User: The UPF0102 protein Dvul_2148, from Nitratidesulfovibrio vulgaris, offers a strand edge beside a helix. A binder has to satisfy the strand's backbone hydrogen bonds while accommodating both greasy and charged side chains.

Target: MVDARHATGQHGEDEAAALLQRTGHRIIARNWRHGGLELDIICETGDTIVFVEVKTRAAHGLTSPTDALTHQKRHRLIRAARAWLAAADAWDRACRFDLVCVTQRGATCTLEHITDAFDLTETLGGGDTSWQPW

Starting minibinder, 91 residues: MSRVEIAVRDPETGSYLVLVVDREPGESPEEFAARVKALQAAMLERAAEKFGEFHVAFAGLDGEPLSEPELIERIGAPEMESVAVFLRRRR

Predicted starting complex, target first:
Amino acid sequence: MVDARHATGQHGEDEAAALLQRTGHRIIARNWRHGGLELDIICETGDTIVFVEVKTRAAHGLTSPTDALTHQKRHRLIRAARAWLAAADAWDRACRFDLVCVTQRGATCTLEHITDAFDLTETLGGGDTSWQPW
Amino acid sequence: MSRVEIAVRDPETGSYLVLVVDREPGESPEEFAARVKALQAAMLERAAEKFGEFHVAFAGLDGEPLSEPELIERIGAPEMESVAVFLRRRR
Repeated sequence: MVDARHATGQHGEDEAAALLQRTGHRIIARNWRHGGLELDIICETGDTIVFVEVKTRAAHGLTSPTDALTHQKRHRLIRAARAWLAAADAWDRACRFDLVCVTQRGATCTLEHITDAFDLTETLGGGDTSWQPW
Repeated sequence: MSRVEIAVRDPETGSYLVLVVDREPGESPEEFAARVKALQAAMLERAAEKFGEFHVAFAGLDGEPLSEPELIERIGAPEMESVAVFLRRRR
């Protein structure tokens, strides 16, 4: 029997990628890794690079999807985004972080795509109105 | 025919709540359409809890406007692919 947790996680990311494509995003990379850092999905819409975290939930959940992003997780995502922007030489691109929450129940899948899932200014502690990944 | 997607988009944030329903093995088109309709009703209740008052507008995921009868017909068809439900907050 296939590991249900592994299969469920990959299926959720596939569904998230399909949703992003159908809603006007172009997938740049999935499961990008660099020095222990990881980004689930990197895509673009218009002039904006969008870093997407995919979370699979086993139940209907009592917590807000945005509450699932801890302070530590946000910092790790920012570090990963900085690494990608450096590797892609994309420092001048506008960026944002989105969250896709996936709940699978049999033949039914619920996705919640939350744009701008956390405030980069607050996380970085910067006073600069433009986000810079340094 | 095996999949219906129903999406609710928050026009203020651009966020989505999406329900993807796959047809089960052995499920007739009529049974599938009925199940999708029940799940859509539940999803709209959740959207009302999340967004408050809203005005329902229907469209395909490509943005094509749909009337409510067209939406129901698409959900009931064995060739149904994907549809979208757009919410607009009244006032």

How do they fit together?

Model: All structures and effects here come from computation, not experiment. The binder's second strand pairs with the target's edge: binder Y16, V18, V20 and D22 make backbone hydrogen bonds with target H113, L111, C109 and A107, respectively. Binder R3 and E5 form salt bridges with target E15 and R22, and binder R46 and K50 with target E112. Each candidate is built on, and compared with, the best design so far.

User: How's binding affected by S15N?

Model: It isn't, really, in the prediction, so serine stays. On the second strand, both side chains hydrogen-bond to target T115. The longer asparagine also rests against target H113 and I114, without evident benefit.

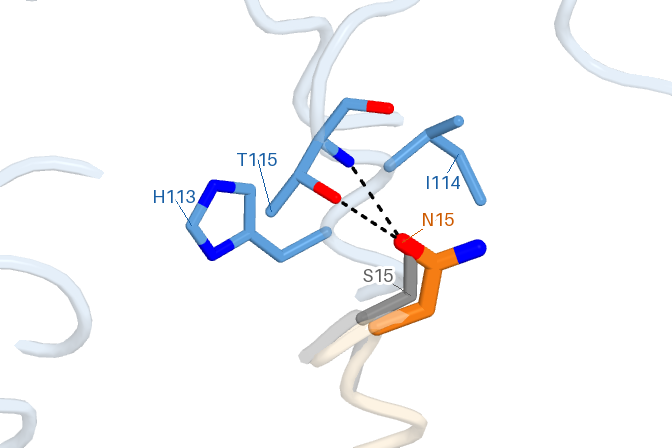
S15N beside target H113, I114 and T115, with the old side chain gray, the new one orange and target residues blue. Only one of the repeated predictions is pictured each time, with dashes for its possible hydrogen bonds; the text counts only contacts that most of the models share.

User: Estimate whether L61E improves, impairs, or maintains binding.

Model: It likely improves binding and is carried forward. The third-strand leucine only grazes target R22, and glutamate makes no lasting target contact. A negative charge may suit that arginine's neighborhood, but the contacts don't explain the gain.

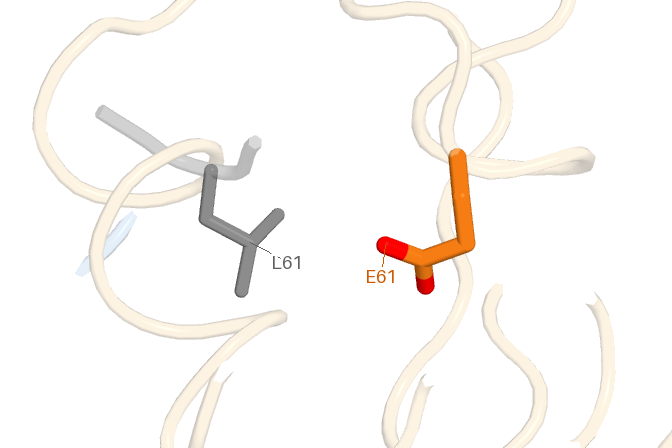
L61E, with the old binder overlaid on the new pose and no target residue near enough to draw.

User: Does binding survive V18A intact?

Model: No, it's predicted to weaken. In the middle of the pairing strand, valine nestles against target L19 and L111. Alanine keeps the backbone bond and packing with L111 but loses L19, suggesting an underfilled hydrophobic patch, even though binder Y16 now touches that leucine.

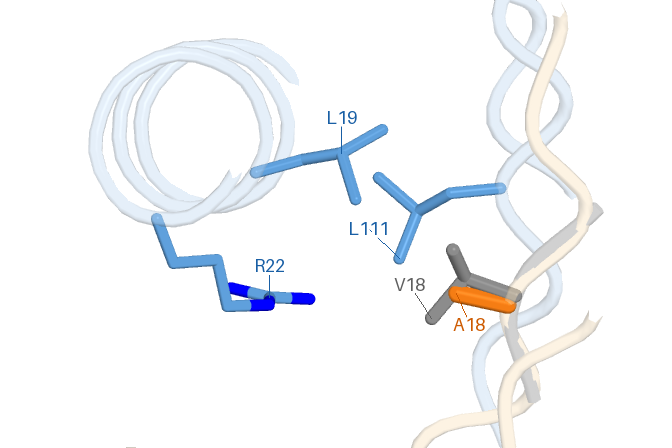
V18A with target L19, R22 and L111.

User: Would L71Y hurt how this binder sticks to the target?

Model: No, likely no real effect, and it isn't kept. Neither side chain on the second helix engages the target steadily. New contacts appear with target P133 and W134, while binder V18 loses its packing with target L111 and binder K50 its salt bridge.

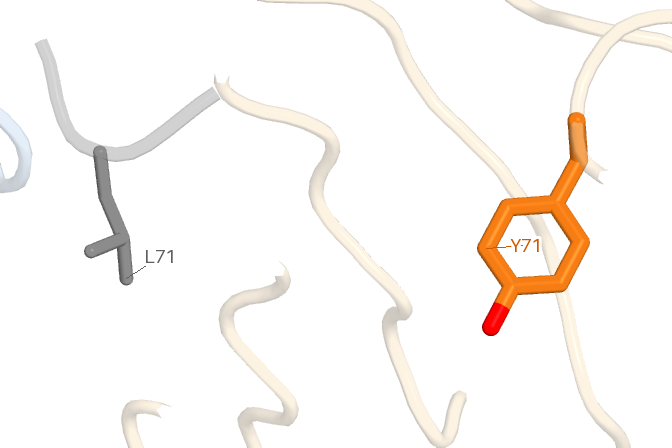
L71Y, with the old binder overlaid on the new pose and no target residue in range.

User: What does G14Y do to binding?

Model: It's predicted to weaken it. Both residues, early in the second strand, merely brush target T115. Binder V18 and E24 lose packing, though contacts with target R22 appear. Glycine may allow a backbone shape that tyrosine strains.

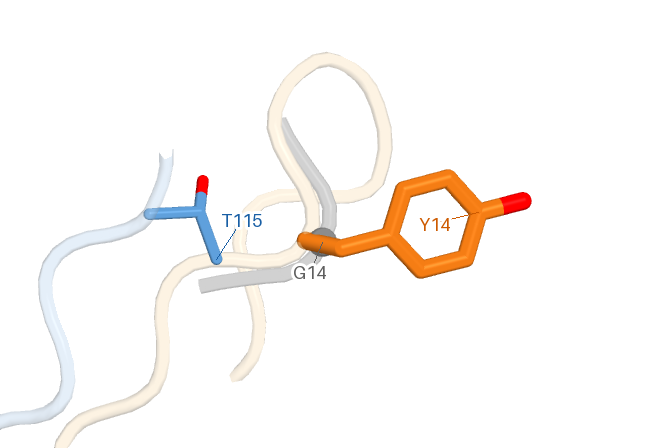
G14Y near target T115.

User: Does V20F improve, impair, or maintain binding?

Model: It likely impairs it. Phenylalanine preserves this strand position's backbone bond and packing with target C109 and extends to target L111. However, binder V18 stops packing there, and binder R3 loses its bridge to target E15. The ring may crowd its neighbors.

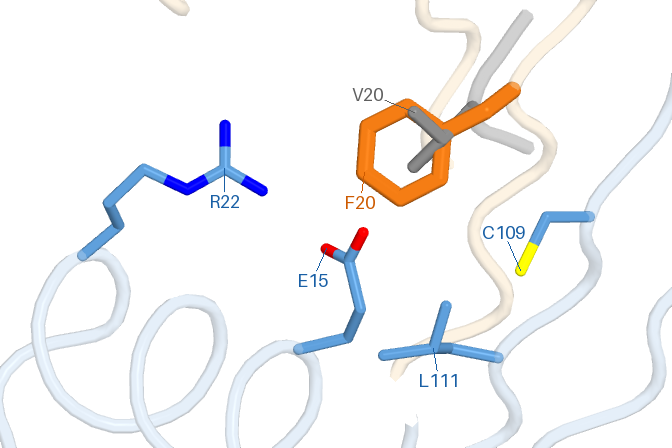
V20F among target E15, R22, C109 and L111.

User: Does binding come through Y16V intact?

Model: Probably not, though the predicted weakening is uncertain. The strand's backbone bond to target H113 survives, but valine gives up tyrosine's contact with target T23 and gains nothing in return, which may loosen the hold on the helix.

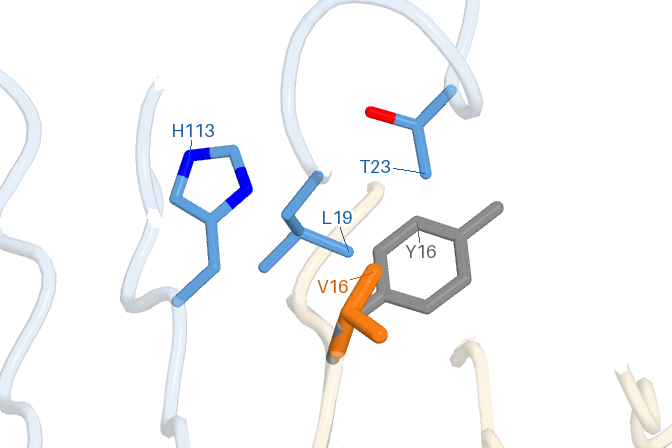
Y16V with target L19, T23 and H113.

User: Would T13S with V20Y hurt binding?

Model: Yes, the pair is predicted to hurt. Serine retains the loop's backbone bond to target T115. Tyrosine keeps target C109, adds E15 and L111, and hydrogen-bonds to R22, but binder V18 again loses its packing with target L111. The resemblance to V20F suggests crowding, although neither substitution is isolated here.

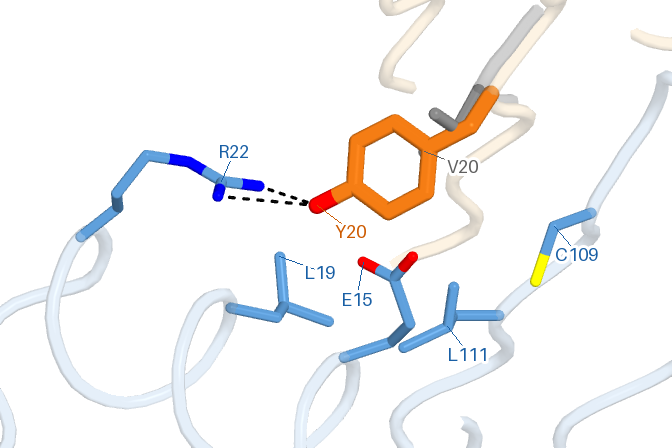
V20Y among target E15, L19, R22, C109 and L111.

User: How's binding affected by R35F?

Model: Negatively, by prediction. This first-helix arginine hydrogen-bonds to target T108 in the best design so far, which a phenylalanine side chain cannot do. That loss may matter, but the candidate can't be placed reliably, so its contacts are unknown.

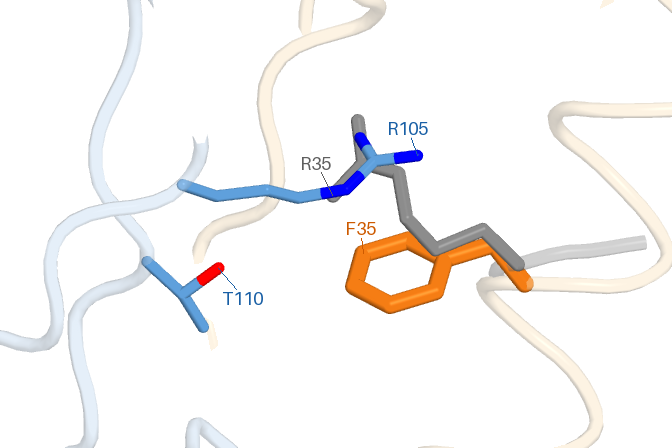
R35F near target R105 and T110, with the old binder overlaid on the new pose.

User: What's your estimate for R74W: better, worse or unchanged?

Model: Binding is likely unchanged, and arginine stays. Neither residue at this second-helix position holds the target. Nearby, binder G76 and A77 gain backbone bonds with target G24 and R22, to no apparent advantage.

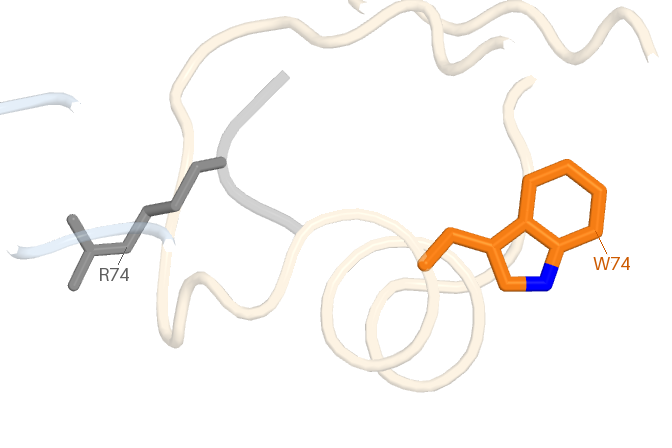
R74W, with the old binder overlaid on the new pose and no target residue close enough to show.

User: Does binding survive S15R with R35H?

Model: It's predicted to weaken greatly. The substitutions replace the strand serine bonded to target T115 and the helix arginine bonded to target T108. No dependable arrangement emerges, and either change, or both, could be responsible.

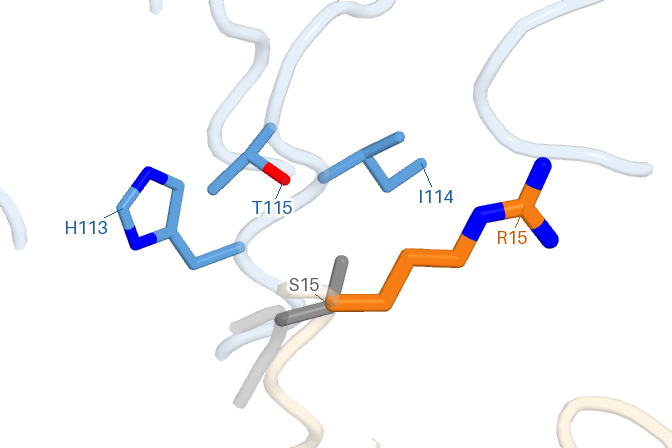
S15R beside target H113, I114 and T115.

User: Would E5R with T13L hurt how it sticks?

Model: Yes, it's predicted to hurt badly. E5R reverses the first-strand charge paired with target R22, while T13L puts a greasy side chain in the loop bonded to target T115. Repulsion between arginines is plausible, but the complex is too uncertain to read, and the two effects aren't separated.

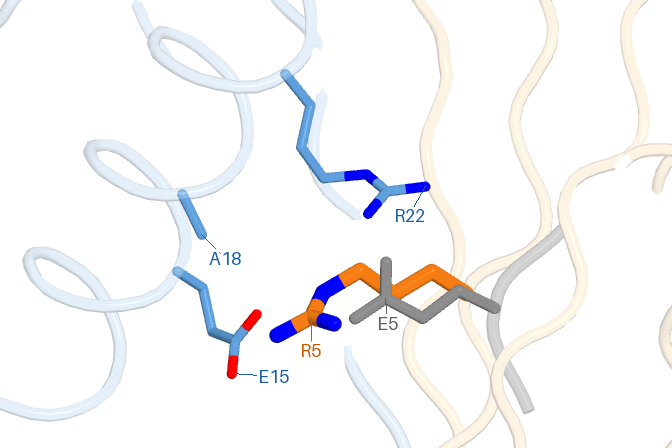
E5R with target E15, A18 and R22.

User: How does K50L affect binding?

Model: Hardly at all, as modelled, so lysine stays. This first-helix position trades packing and a salt bridge with target E112 for hydrophobic contact with target I114. Binder R3 and E5 also lose their bridges, while binder V83 meets target R22. The new packing may offset the lost charge pairs.

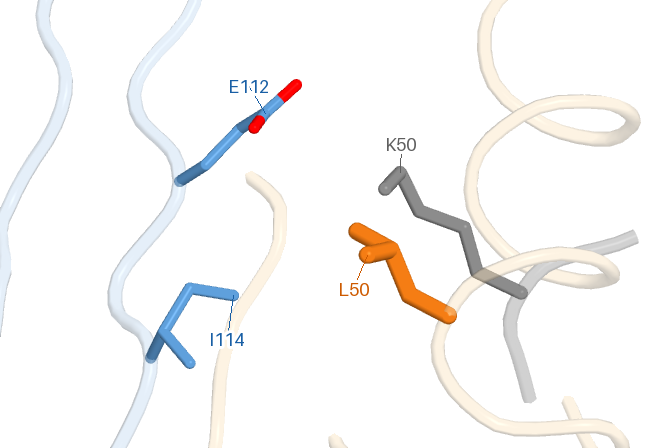
K50L with target E112 and I114.

User: Estimate the effect of S15N together with F58Y.

Model: Binding likely improves greatly, and both join L61E in the best design so far. Asparagine keeps the hydrogen bonds to target T115 and adds packing with I114. Third-strand position 58 has no steady target contact with either ring. S15N alone changes little in the starting design, so F58Y or the combination may matter, but the contacts don't show how.

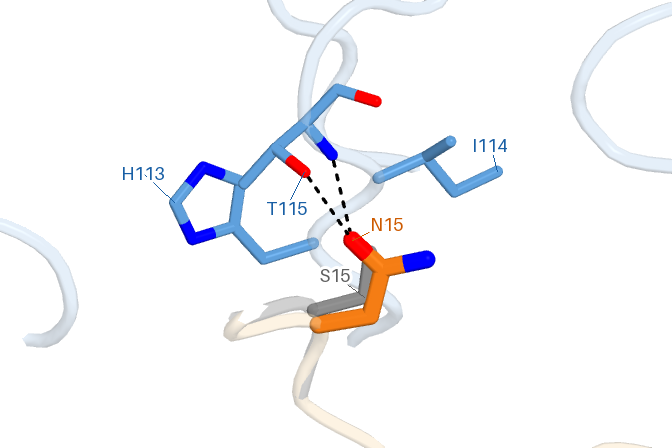
S15N with target H113, I114 and T115.

User: Does binding survive L39E intact?

Model: Yes, and it's predicted to improve slightly, so the substitution is kept. Leucine on the first helix only skims target T108, whereas glutamate forms a salt bridge with target R105. An acid seems better matched to this polar, positively charged spot.

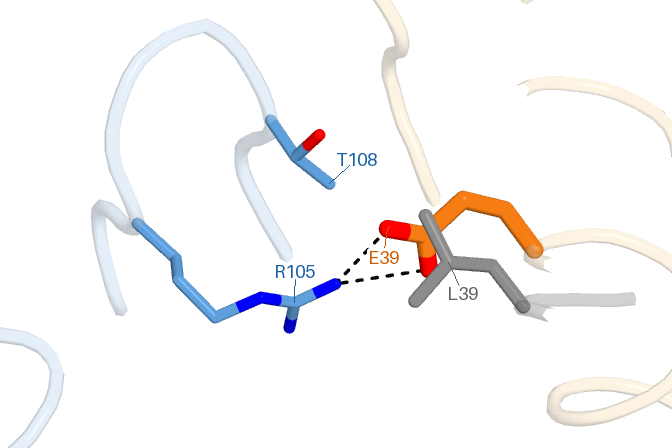
L39E with target R105 and T108.

User: Would V18A hurt binding in this background?

Model: Yes, it's predicted to hurt. Alanine again keeps target L111 and loses L19, which binder Y16 picks up. Binder D22 also comes near the like-charged target E15, and binder R35 loses its bond to target T108, possibly adding to the cost.

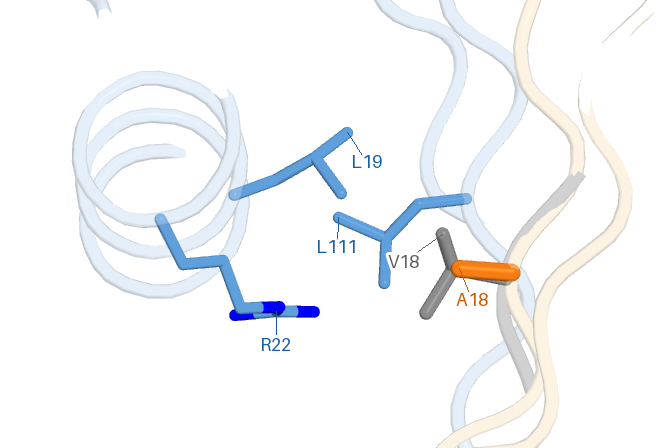
V18A beside target L19, R22 and L111.

User: How's binding affected by G60S?

Model: Positively, in the prediction, and it's carried forward. Neither residue on the third strand has a stable target contact, so the effect may be indirect. Binder Y16, E39 and Y58 gain packing with target H113, T108 and R22, respectively, while binder L19 and D22 lose theirs with target T108 and A107.

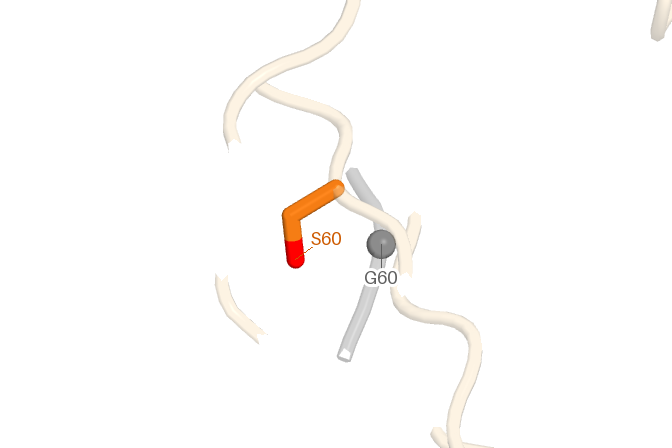
G60S, with no target residue near enough to draw.

User: Does V18A with H55D improve, impair, or maintain binding?

Model: It likely impairs it severely. Alanine retains only its backbone bond to target L111, losing packing with both target leucines. Binder Y16 shifts its packing from target H113 to L19, and binder R35 releases target T108. Third-strand position 55 makes no steady target contact before or after, so its part is unexplained.

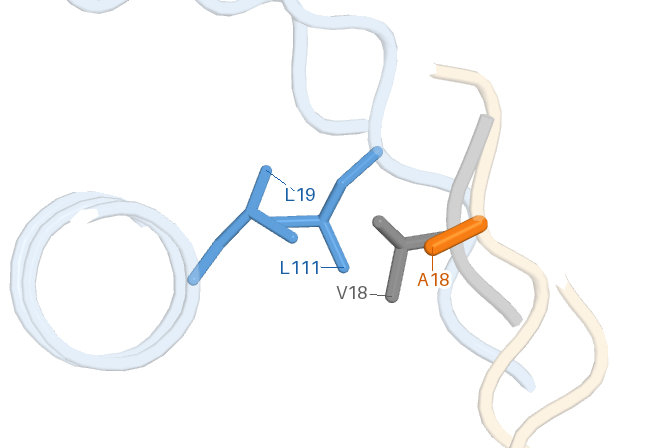
V18A with target L19 and L111.

User: Does binding survive Y16V and V18A together?

Model: Yes, and it's predicted to improve slightly, so both are kept. Both backbone bonds persist. Binder V16 gives up packing with target T23 and H113 but meets L19, and binder A18 now touches both target L19 and L111. Trimming both neighbors may let the strand settle closer. The background also differs from that of the lone Y16V candidate, so this remains an inference.

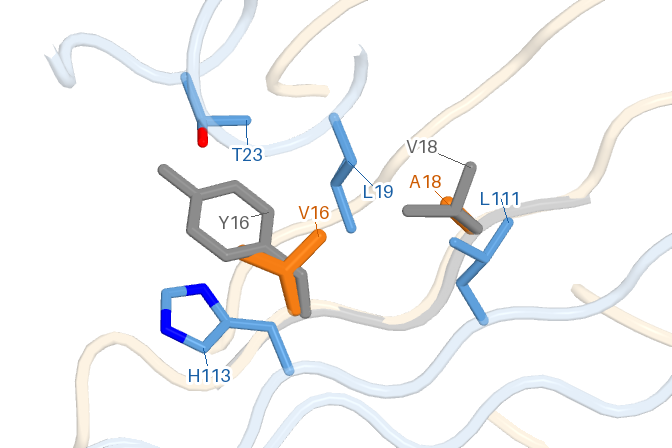
Y16V and V18A with target L19, T23, L111 and H113.

User: Which design is best overall?

Model: That one, carrying S15N, Y16V, V18A, L39E, F58Y, G60S and L61E. Its interface is modelled with confidence, and its predicted binding is far better than the start's.

Final sequence: MSRVEIAVRDPETGNVLALVVDREPGESPEEFAARVKAEQAAMLERAAEKFGEFHVAYASEDGEPLSEPELIERIGAPEMESVAVFLRRRR

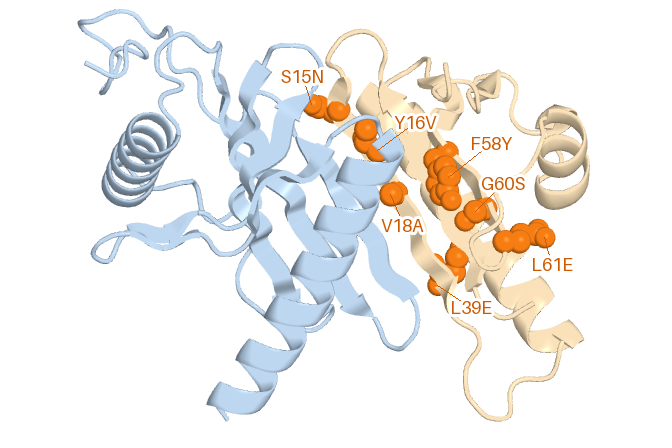
The whole final complex, with the target pale blue, the binder pale orange and side chains that differ from the start as orange spheres.

User: What does this target want from a binder?

Model: The predictions favor a strand that pairs with the target's edge through binder positions 16, 18, 20 and 22. Position 18 does best when its nonpolar side chain reaches both target L19 and L111, as valine beside Y16 or alanine beside V16, so choose those two positions together. Position 20 favors compact valine over an aromatic ring.

Around that strand, the favored binder is polar: N15 hydrogen-bonds to target T115 and R35 to target T108, while binder E5 and E39 pair with target R22 and R105. The bridge from binder K50 to target E112 appears replaceable. On the third strand, the predictions favor S60, E61 and, together with N15, Y58, despite little direct contact.

They disfavor alanine at binder position 18 while Y16 remains, tyrosine in place of G14, and phenylalanine in place of R35. Arginine at 5 or 15 also looks risky, though each appears only alongside another substitution.